The target is a glutathione S-transferase from Actinomycetota, possibly a single domain of it.

Target sequence: MILHLAVRSDWEAARASGSYPWSTRGRTAEQEGYVHCSHEHQWRGVRDRFYADLSDDQLVLLVVDETKLSSPVVVEQLGGAPDAFPHIYGPLEISAVVEVRAVTRD

Starting antibody Fv, with its heavy (HC) and light (LC) chains each numbered sequentially: VH: QVQLVQSGAEVKKPGASVKVSCKASGYSFDSHFLHWVRQAPGQGLEWMGYIHIRIGITKYNEKFKGKATMTSDTSASTAYMELSSLRSDDTAVYYCARLDPYWPGSEDYWGQGTTVTVSS VL: DIVMTQSPSTLSASVGDRVTITCKASQSLDGYLAWYQQKPGKAPKLLISDADYLQSGVPSRFSGSGSGTEFTLTISSLQPDDFATYFCQQELSISLTFGQGTKLEIK

A model of the two together, with the target as the first chain:
Amino acid sequence: MILHLAVRSDWEAARASGSYPWSTRGRTAEQEGYVHCSHEHQWRGVRDRFYADLSDDQLVLLVVDETKLSSPVVVEQLGGAPDAFPHIYGPLEISAVVEVRAVTRD
Amino acid sequence: QVQLVQSGAEVKKPGASVKVSCKASGYSFDSHFLHWVRQAPGQGLEWMGYIHIRIGITKYNEKFKGKATMTSDTSASTAYMELSSLRSDDTAVYYCARLDPYWPGSEDYWGQGTTVTVSS
Amino acid sequence: DIVMTQSPSTLSASVGDRVTITCKASQSLDGYLAWYQQKPGKAPKLLISDADYLQSGVPSRFSGSGSGTEFTLTISSLQPDDFATYFCQQELSISLTFGQGTKLEIK
């Protein structure tokens, strides 16, 4: 399982449209080149770096089953990132999201 | 220390092809994108495309689809760009580059450039 | 494509002058913009990333500013080594685009 931190309204729109086009906040997967994901220990750092101005109720954590993805997941450290992150090189299929977890502060 | 070392200058006739190489050292070659950028004489920089070395995914600037082909050989830590059906307006310096501007403090690394001259 | 437009195309200045180069984007970049310096026969050198983040080893007389669609590179007091061509590049999309360049010439 890998995790994708999403804006709640983007996820709700994607469920209605059948397509989730986003990656890191403010970038589409096409613009970034992949869908940025996290392991369990990483997602809070992503929240604090890219979503600090949003409240927790504006965010959801998408739990992704990699075996349901049509595209490869590559764990890599790109662009001077502080750690290696899982990246999906293709669409994040809505059917691969097996849980939508609430975001809470520690 | 990251280095990108490109093959030497080429002089070609119209209709020929050329294959430029870019040998990488000092980093994990298959863990990055590699970009190709050209610069015609007296002109600006023009992005040609990228290749993700490990998984072989490529994206081309639409202008260069059918003209340029990007490949790699991970065992040799070398990327290649082939230009086909050369014309005089393909005369340029061609750069390979590892460009990681995503995170603050990211560094970029450029090859020294390969001059390709197309003339009759 | 994200179109990057620089002004001026050529700038003549003297050692000690303050100069400003402007880059305009066809859509909001937020702050995802880089500035490069290029000297004849050399590869481009990254000066500034994220609109205002000065790269290691770049003199403090270089600064960047801007957000959204309009960005500036400023050199506060020109030195002889600064006469070169300068390019902006958007960092929003991995499908890169560059400004057409600004040639900074000694007067």

All structures and mutation effects described here come from computer predictions, not from measurements.

Problem: LC Ser93, in CDR-L3, rests against target Gln31. What happens on mutating Ser93 to Asp?

Solution: The ranking hardly moves, and Ser stays. Asp keeps the contact with Gln31, which LC Ile94 now also leans on, but the added charge appears to offer little.

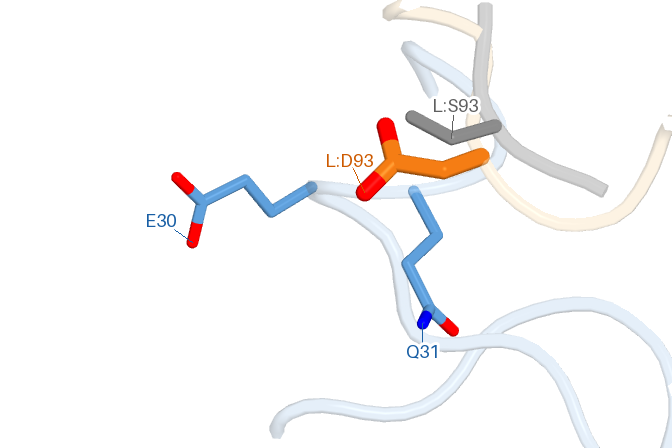
LC Ser93 to Asp near target Glu30 and Gln31, with the old side chain gray, the new one orange and target residues blue. Each close-up shows one of several predicted models, with close polar atoms joined by dashes; the text goes by what most predictions agree on, which may be fewer bonds.

Problem: HC Ile55, in CDR-H2, lies against target Val74 and Tyr89. How does Ile55 to Tyr fare?

Solution: It is strongly disfavored by the calculation and is dropped. The antibody cannot be placed reliably, so it is only a guess that the ring is too bulky.

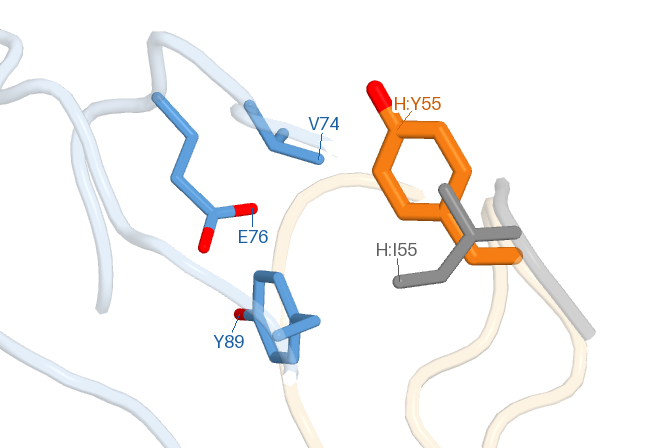
HC Ile55 to Tyr, with target Val74, Glu76 and Tyr89.

Problem: HC His32, in CDR-H1, grazes target Gln77 and Leu78. LC Ile94, in CDR-L3, contacts target Glu32 and shares a backbone-to-backbone hydrogen bond with Gln31. What comes of combining His32 to Leu with Ile94 to Tyr?

Solution: A large predicted loss follows, and neither mutation is kept. There is no trustworthy model of the complex, and this variant alone cannot divide the blame.

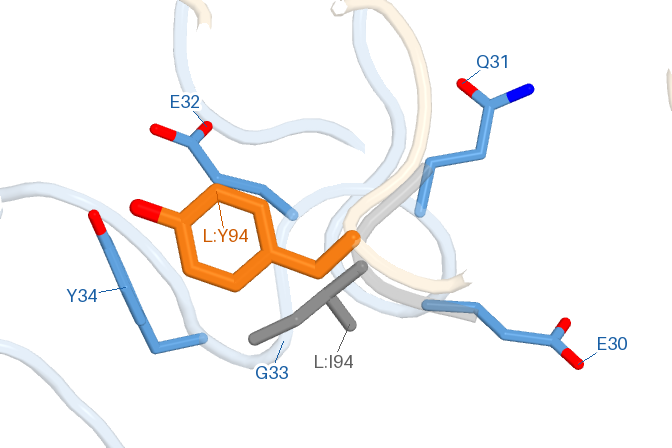
LC Ile94 to Tyr, with target residues Glu30 through Tyr34.

Problem: LC Leu92, in CDR-L3, touches target Arg27 and Gln31, and its backbone hydrogen-bonds to Arg27. What does Leu92 to Phe do?

Solution: The variant ranks better and becomes the best design so far. Phe keeps the same contacts, although LC Glu91 loses its backbone hydrogen bond to Arg27. A flat ring may fit against the arginine better than a branched side chain does.

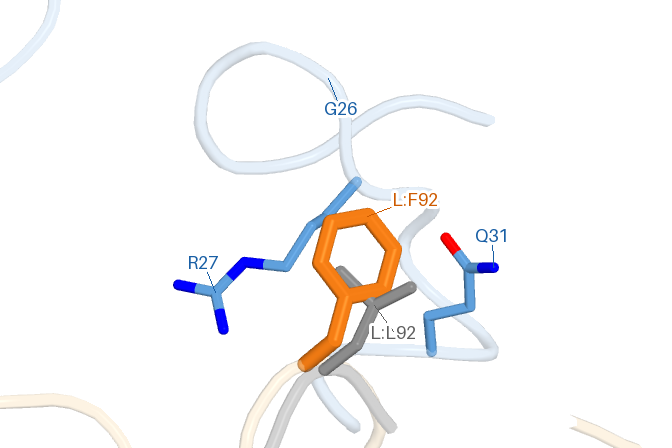
LC Leu92 to Phe, with target Gly26, Arg27 and Gln31.

Problem: LC Ser95, also in CDR-L3, has no consistent contact with the target. What is the effect of Ser95 to Leu?

Solution: It brings a predicted gain and is carried forward. Leu95 and HC Lys59 now both pack against target Glu30. HC His32 meets target Gly79, whose backbone hydrogen-bonds to that of HC Ser31, while a few other contacts lapse, including HC Phe33 with target Tyr89. Leucine probably helps by covering the nonpolar stem of Glu30, though the distant shifts may contribute.

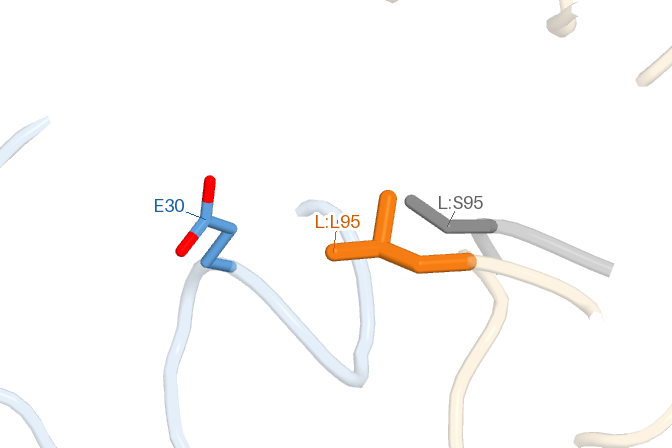
LC Ser95 to Leu beside target Glu30.

Problem: In CDR-H3, HC Tyr102 sits against target Glu32, and HC Pro104 just brushes target Arg49. How do Tyr102 to Trp and Pro104 to Gly perform together?

Solution: The calculation favors the pair, and both are kept. Trp102 spans target Arg27 and Glu32, while Gly104 remains at the fringe of Arg49. The backbone of HC Trp103 gains a hydrogen bond to Arg49, and LC Phe92 leaves target Gln31. The broader ring or a freer loop could be responsible, but their effects cannot be separated here.

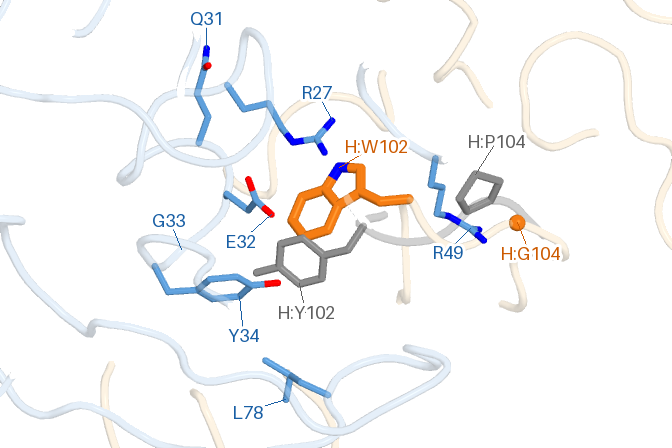
HC Tyr102 to Trp and Pro104 to Gly, with target residues including Arg27, Glu32 and Arg49.

Problem: HC Ile55 still bridges target Val74 and Tyr89. What follows from Ile55 to Arg?

Solution: This variant ranks far worse, so Ile remains. Arg reaches Val74 but gives up Tyr89, suggesting that a long, charged side chain matches this hydrophobic patch poorly.

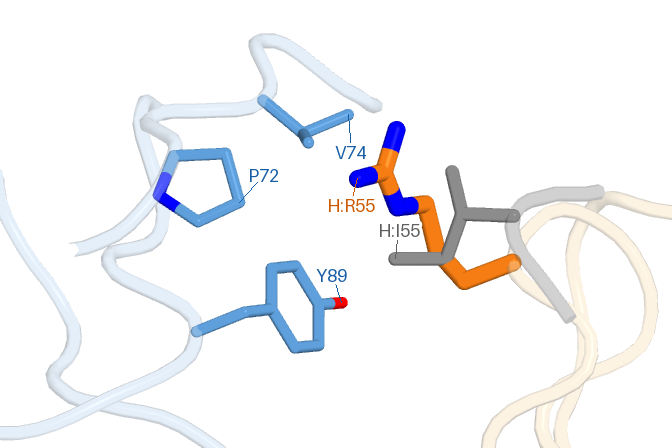
HC Ile55 to Arg, with target Pro72, Val74 and Tyr89.

Problem: In the best design so far, HC His32 rests on target Gly79. What does His32 to Leu do by itself?

Solution: The result is a predicted loss, and His is retained. Leu only skims target Leu78, and the backbone bond between HC Ser31 and Gly79 disappears, among other shifts. Histidine seems to help hold CDR-H1 against this target loop. The earlier pairing with LC Ile94 to Tyr cost more, which casts suspicion on that tyrosine too, although the background differed.

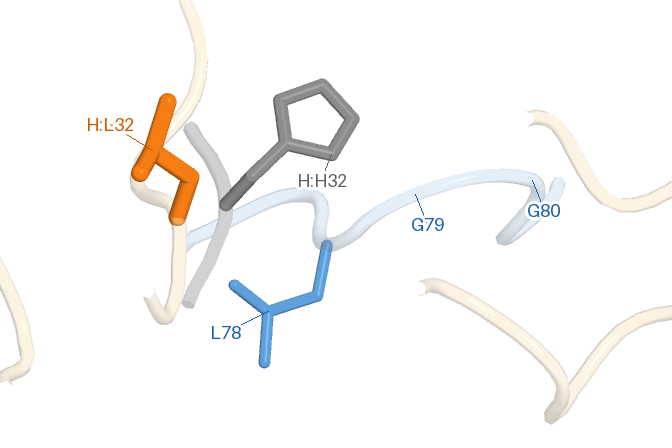
HC His32 to Leu, with target Leu78, Gly79 and Gly80.

Problem: LC Phe92 now covers target Gly26 and Arg27. How does Phe92 to Met compare?

Solution: Met is disfavored by the calculation and is not adopted. It contacts Arg27 and hydrogen-bonds to it through the backbone, but misses Gly26. LC Tyr32 gains contact with Arg27, while HC Lys59 stops packing against target Glu30 and HC Trp103 loses its hydrogen bond to target Arg49. Since Phe outranks both Leu and Met, an aromatic face probably suits this spot.

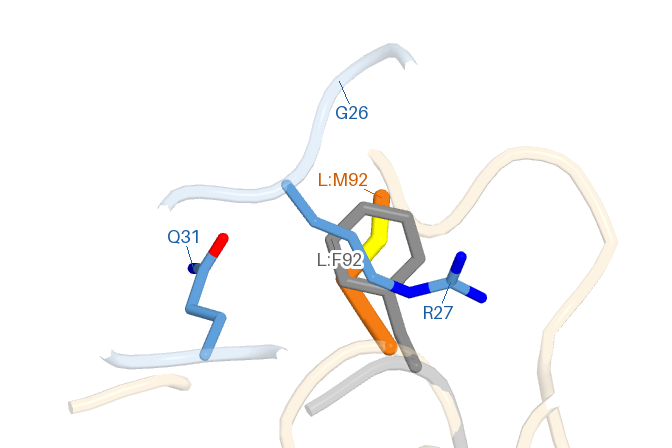
LC Phe92 to Met, with target Gly26, Arg27 and Gln31.

Problem: HC Ser31, in CDR-H1, bonds backbone to backbone with target Gly79, and HC Tyr50, in CDR-H2, lightly touches target Gly33. What results from Ser31 to His together with Tyr50 to Ala?

Solution: The predicted loss is large, and both are discarded. His31 lacks the hydrogen bond and merely grazes target Gln77 through Gly79, while Ala50 makes no lasting contact. The cause could be the lost bond, the removal of a ring that may support neighboring loops, or both.

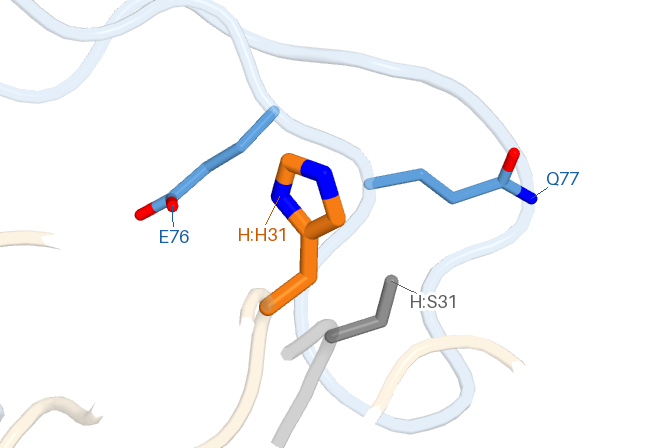
HC Ser31 to His, with target Glu76 and Gln77.

Problem: With HC Ile55 seated on target Val74 and Tyr89, what is the effect of Ile55 to Pro?

Solution: Pro ranks far worse and is set aside. It keeps Tyr89 but loses Val74. HC Ser31 also loses its bond to target Gly79, and HC His52 parts from target Leu78. Proline is nonpolar, but its short reach and constrained backbone may unsettle the loop.

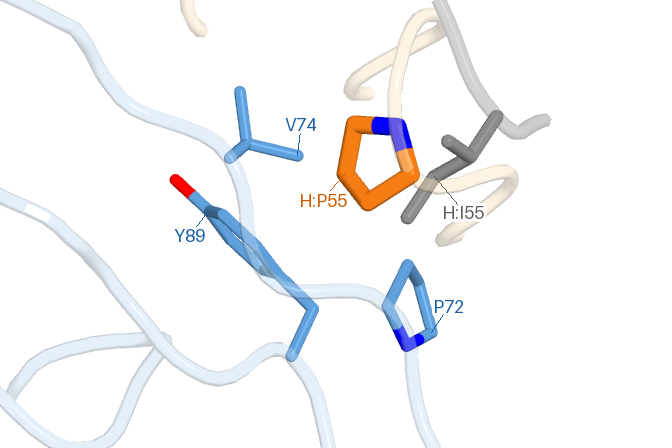
HC Ile55 to Pro near target Pro72, Val74 and Tyr89, with the old binder overlaid on the new pose.

Problem: HC Trp102 lies across target Arg27 and Glu32. What happens with Trp102 to Phe?

Solution: The two rank about equally, and Trp stays. Phe touches the same residues, so a single aromatic ring appears sufficient.

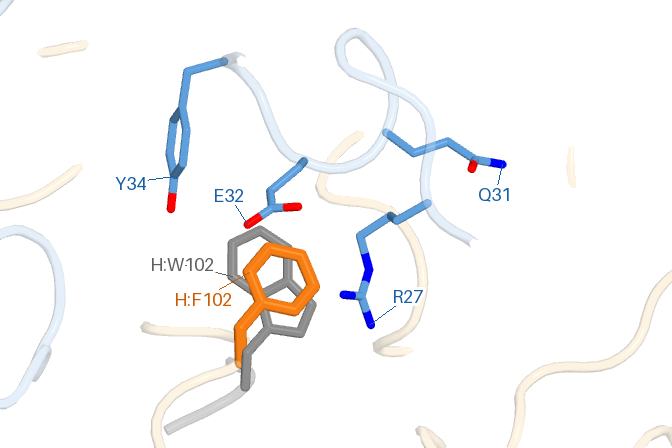
HC Trp102 to Phe, with target Arg27, Gln31, Glu32 and Tyr34.

Problem: HC His52, in CDR-H2, hydrogen-bonds to target Glu76 and Tyr89 and nestles against Leu78 and Tyr89. How does His52 to Asp fare?

Solution: The calculation strongly disfavors it, so His is kept. The antibody docks differently, with Asp52 forming a salt bridge to target Arg25. In the original arrangement, a carboxylate would probably repel Glu76 and fail to replace the ring's packing.

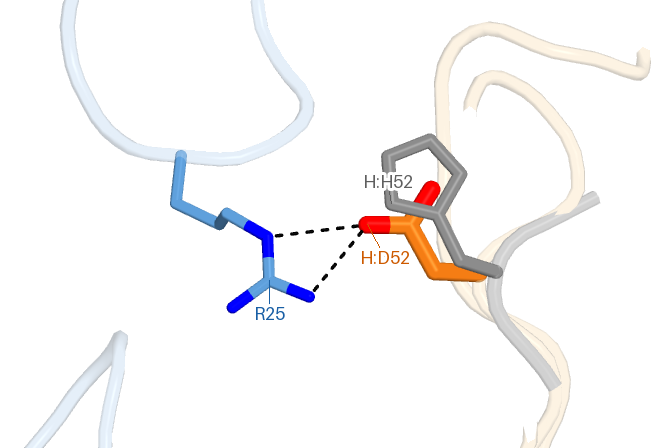
HC His52 to Asp near target Arg25, with the old binder overlaid on the new pose.

Problem: HC Ile55 has target Val74 and Tyr89 as its partners. What does Ile55 to Glu bring?

Solution: It brings a large predicted loss and is rejected. The binding arrangement changes, and Glu55 pairs with target Arg25. The hydrophobic patch likely accommodates charge poorly, and a new salt bridge need not make up for the contacts left behind.

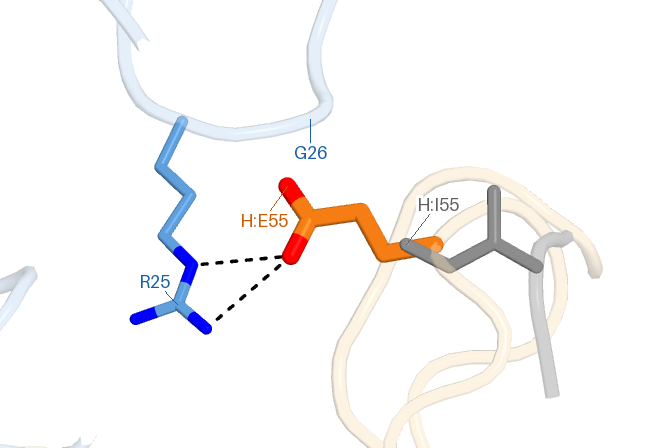
HC Ile55 to Glu near target Arg25 and Gly26, with the old binder overlaid on the new pose.

Problem: LC Asp30, in CDR-L1, has no regular partner on the target. What comes of Asp30 to Phe?

Solution: The variant ranks better, and Phe is carried forward. Its ring settles against target Arg25, plausibly extending the interface through a cation–pi interaction, the attraction between a positive group and an aromatic face.

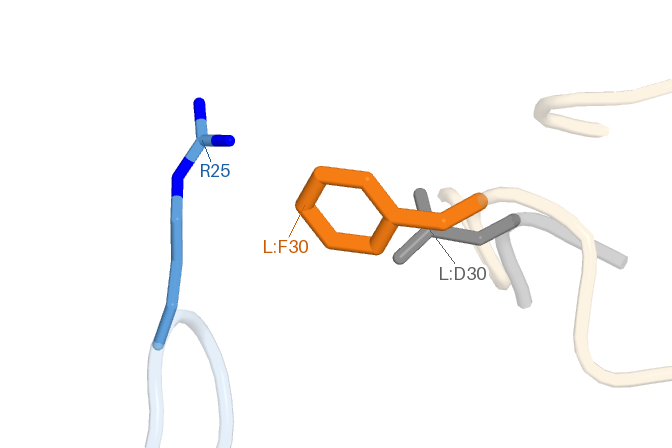
LC Asp30 to Phe beside target Arg25.

Problem: HC His52 still touches target Leu78 and Tyr89, with hydrogen bonds to Glu76 and Tyr89. How does His52 to Ile compare?

Solution: Ile ranks far worse, and His remains. Only the packing against Tyr89 survives. Together with the Asp variant, this suggests that the site needs both the shape of histidine and its hydrogen bonds.

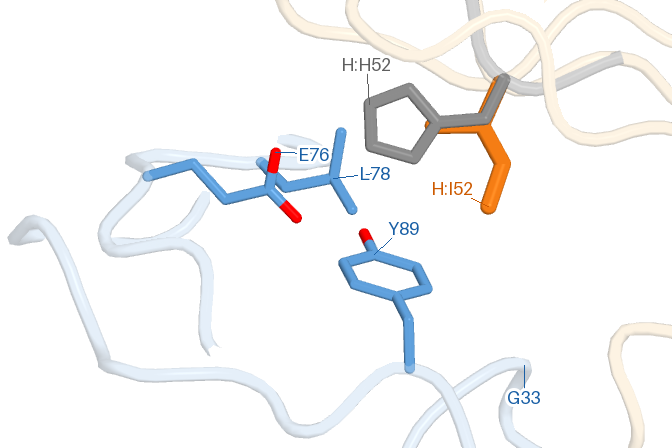
HC His52 to Ile, with target Gly33, Glu76, Leu78 and Tyr89.

The best design overall combines HC Tyr102 to Trp and Pro104 to Gly with LC Asp30 to Phe, Leu92 to Phe and Ser95 to Leu. It ranks far better than the start, and its interface is predicted with confidence.

Final sequence: VH: QVQLVQSGAEVKKPGASVKVSCKASGYSFDSHFLHWVRQAPGQGLEWMGYIHIRIGITKYNEKFKGKATMTSDTSASTAYMELSSLRSDDTAVYYCARLDPWWGGSEDYWGQGTTVTVSS VL: DIVMTQSPSTLSASVGDRVTITCKASQSLFGYLAWYQQKPGKAPKLLISDADYLQSGVPSRFSGSGSGTEFTLTISSLQPDDFATYFCQQEFSILLTFGQGTKLEIK

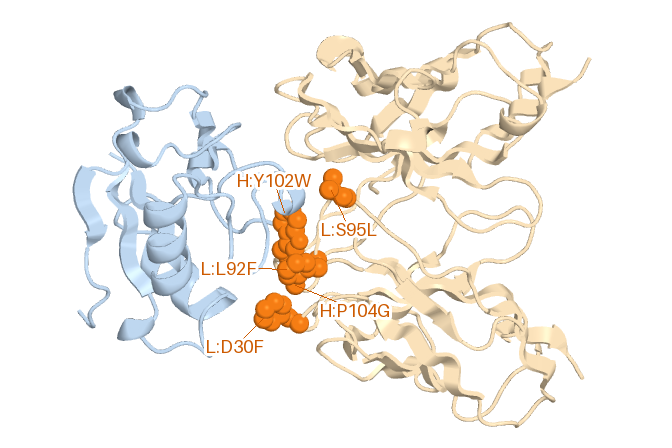
The final complex, with the target pale blue, the binder pale orange and side chains that differ from the start as orange spheres.

Against this target, the predictions favor a binder that preserves the fit of CDR-H2 around target Tyr89. That means histidine at HC 52, hydrogen-bonding to target Glu76 and Tyr89, and a branched, nonpolar isoleucine at HC 55. They also favor keeping HC Ser31 and His32 against target Gly79. HC Trp103 was never varied, but in the model it packs broadly against target Arg49, Phe50, Gly80 through Pro82, and Phe85.

Along the target stretch from Arg25 to Glu32, the predictions favor aromatic and nonpolar packing despite the many charges. Phe at LC 30 meets Arg25, Phe at LC 92 covers Gly26 and Arg27, and either Trp or Phe at HC 102 spans Arg27 and Glu32. Leu at LC 95 lies against Glu30, which also forms a salt bridge with HC Lys59, while LC Ile94 holds the backbone of Gln31.

The predictions argue against Tyr, Pro or a charged residue at HC 55, Asp or Ile at HC 52, Leu at HC 32, and giving up the ring at LC 92. Tyr at LC 94, His at HC 31 and Ala at HC 50 also deserve caution, though each was disfavored only as part of a pair.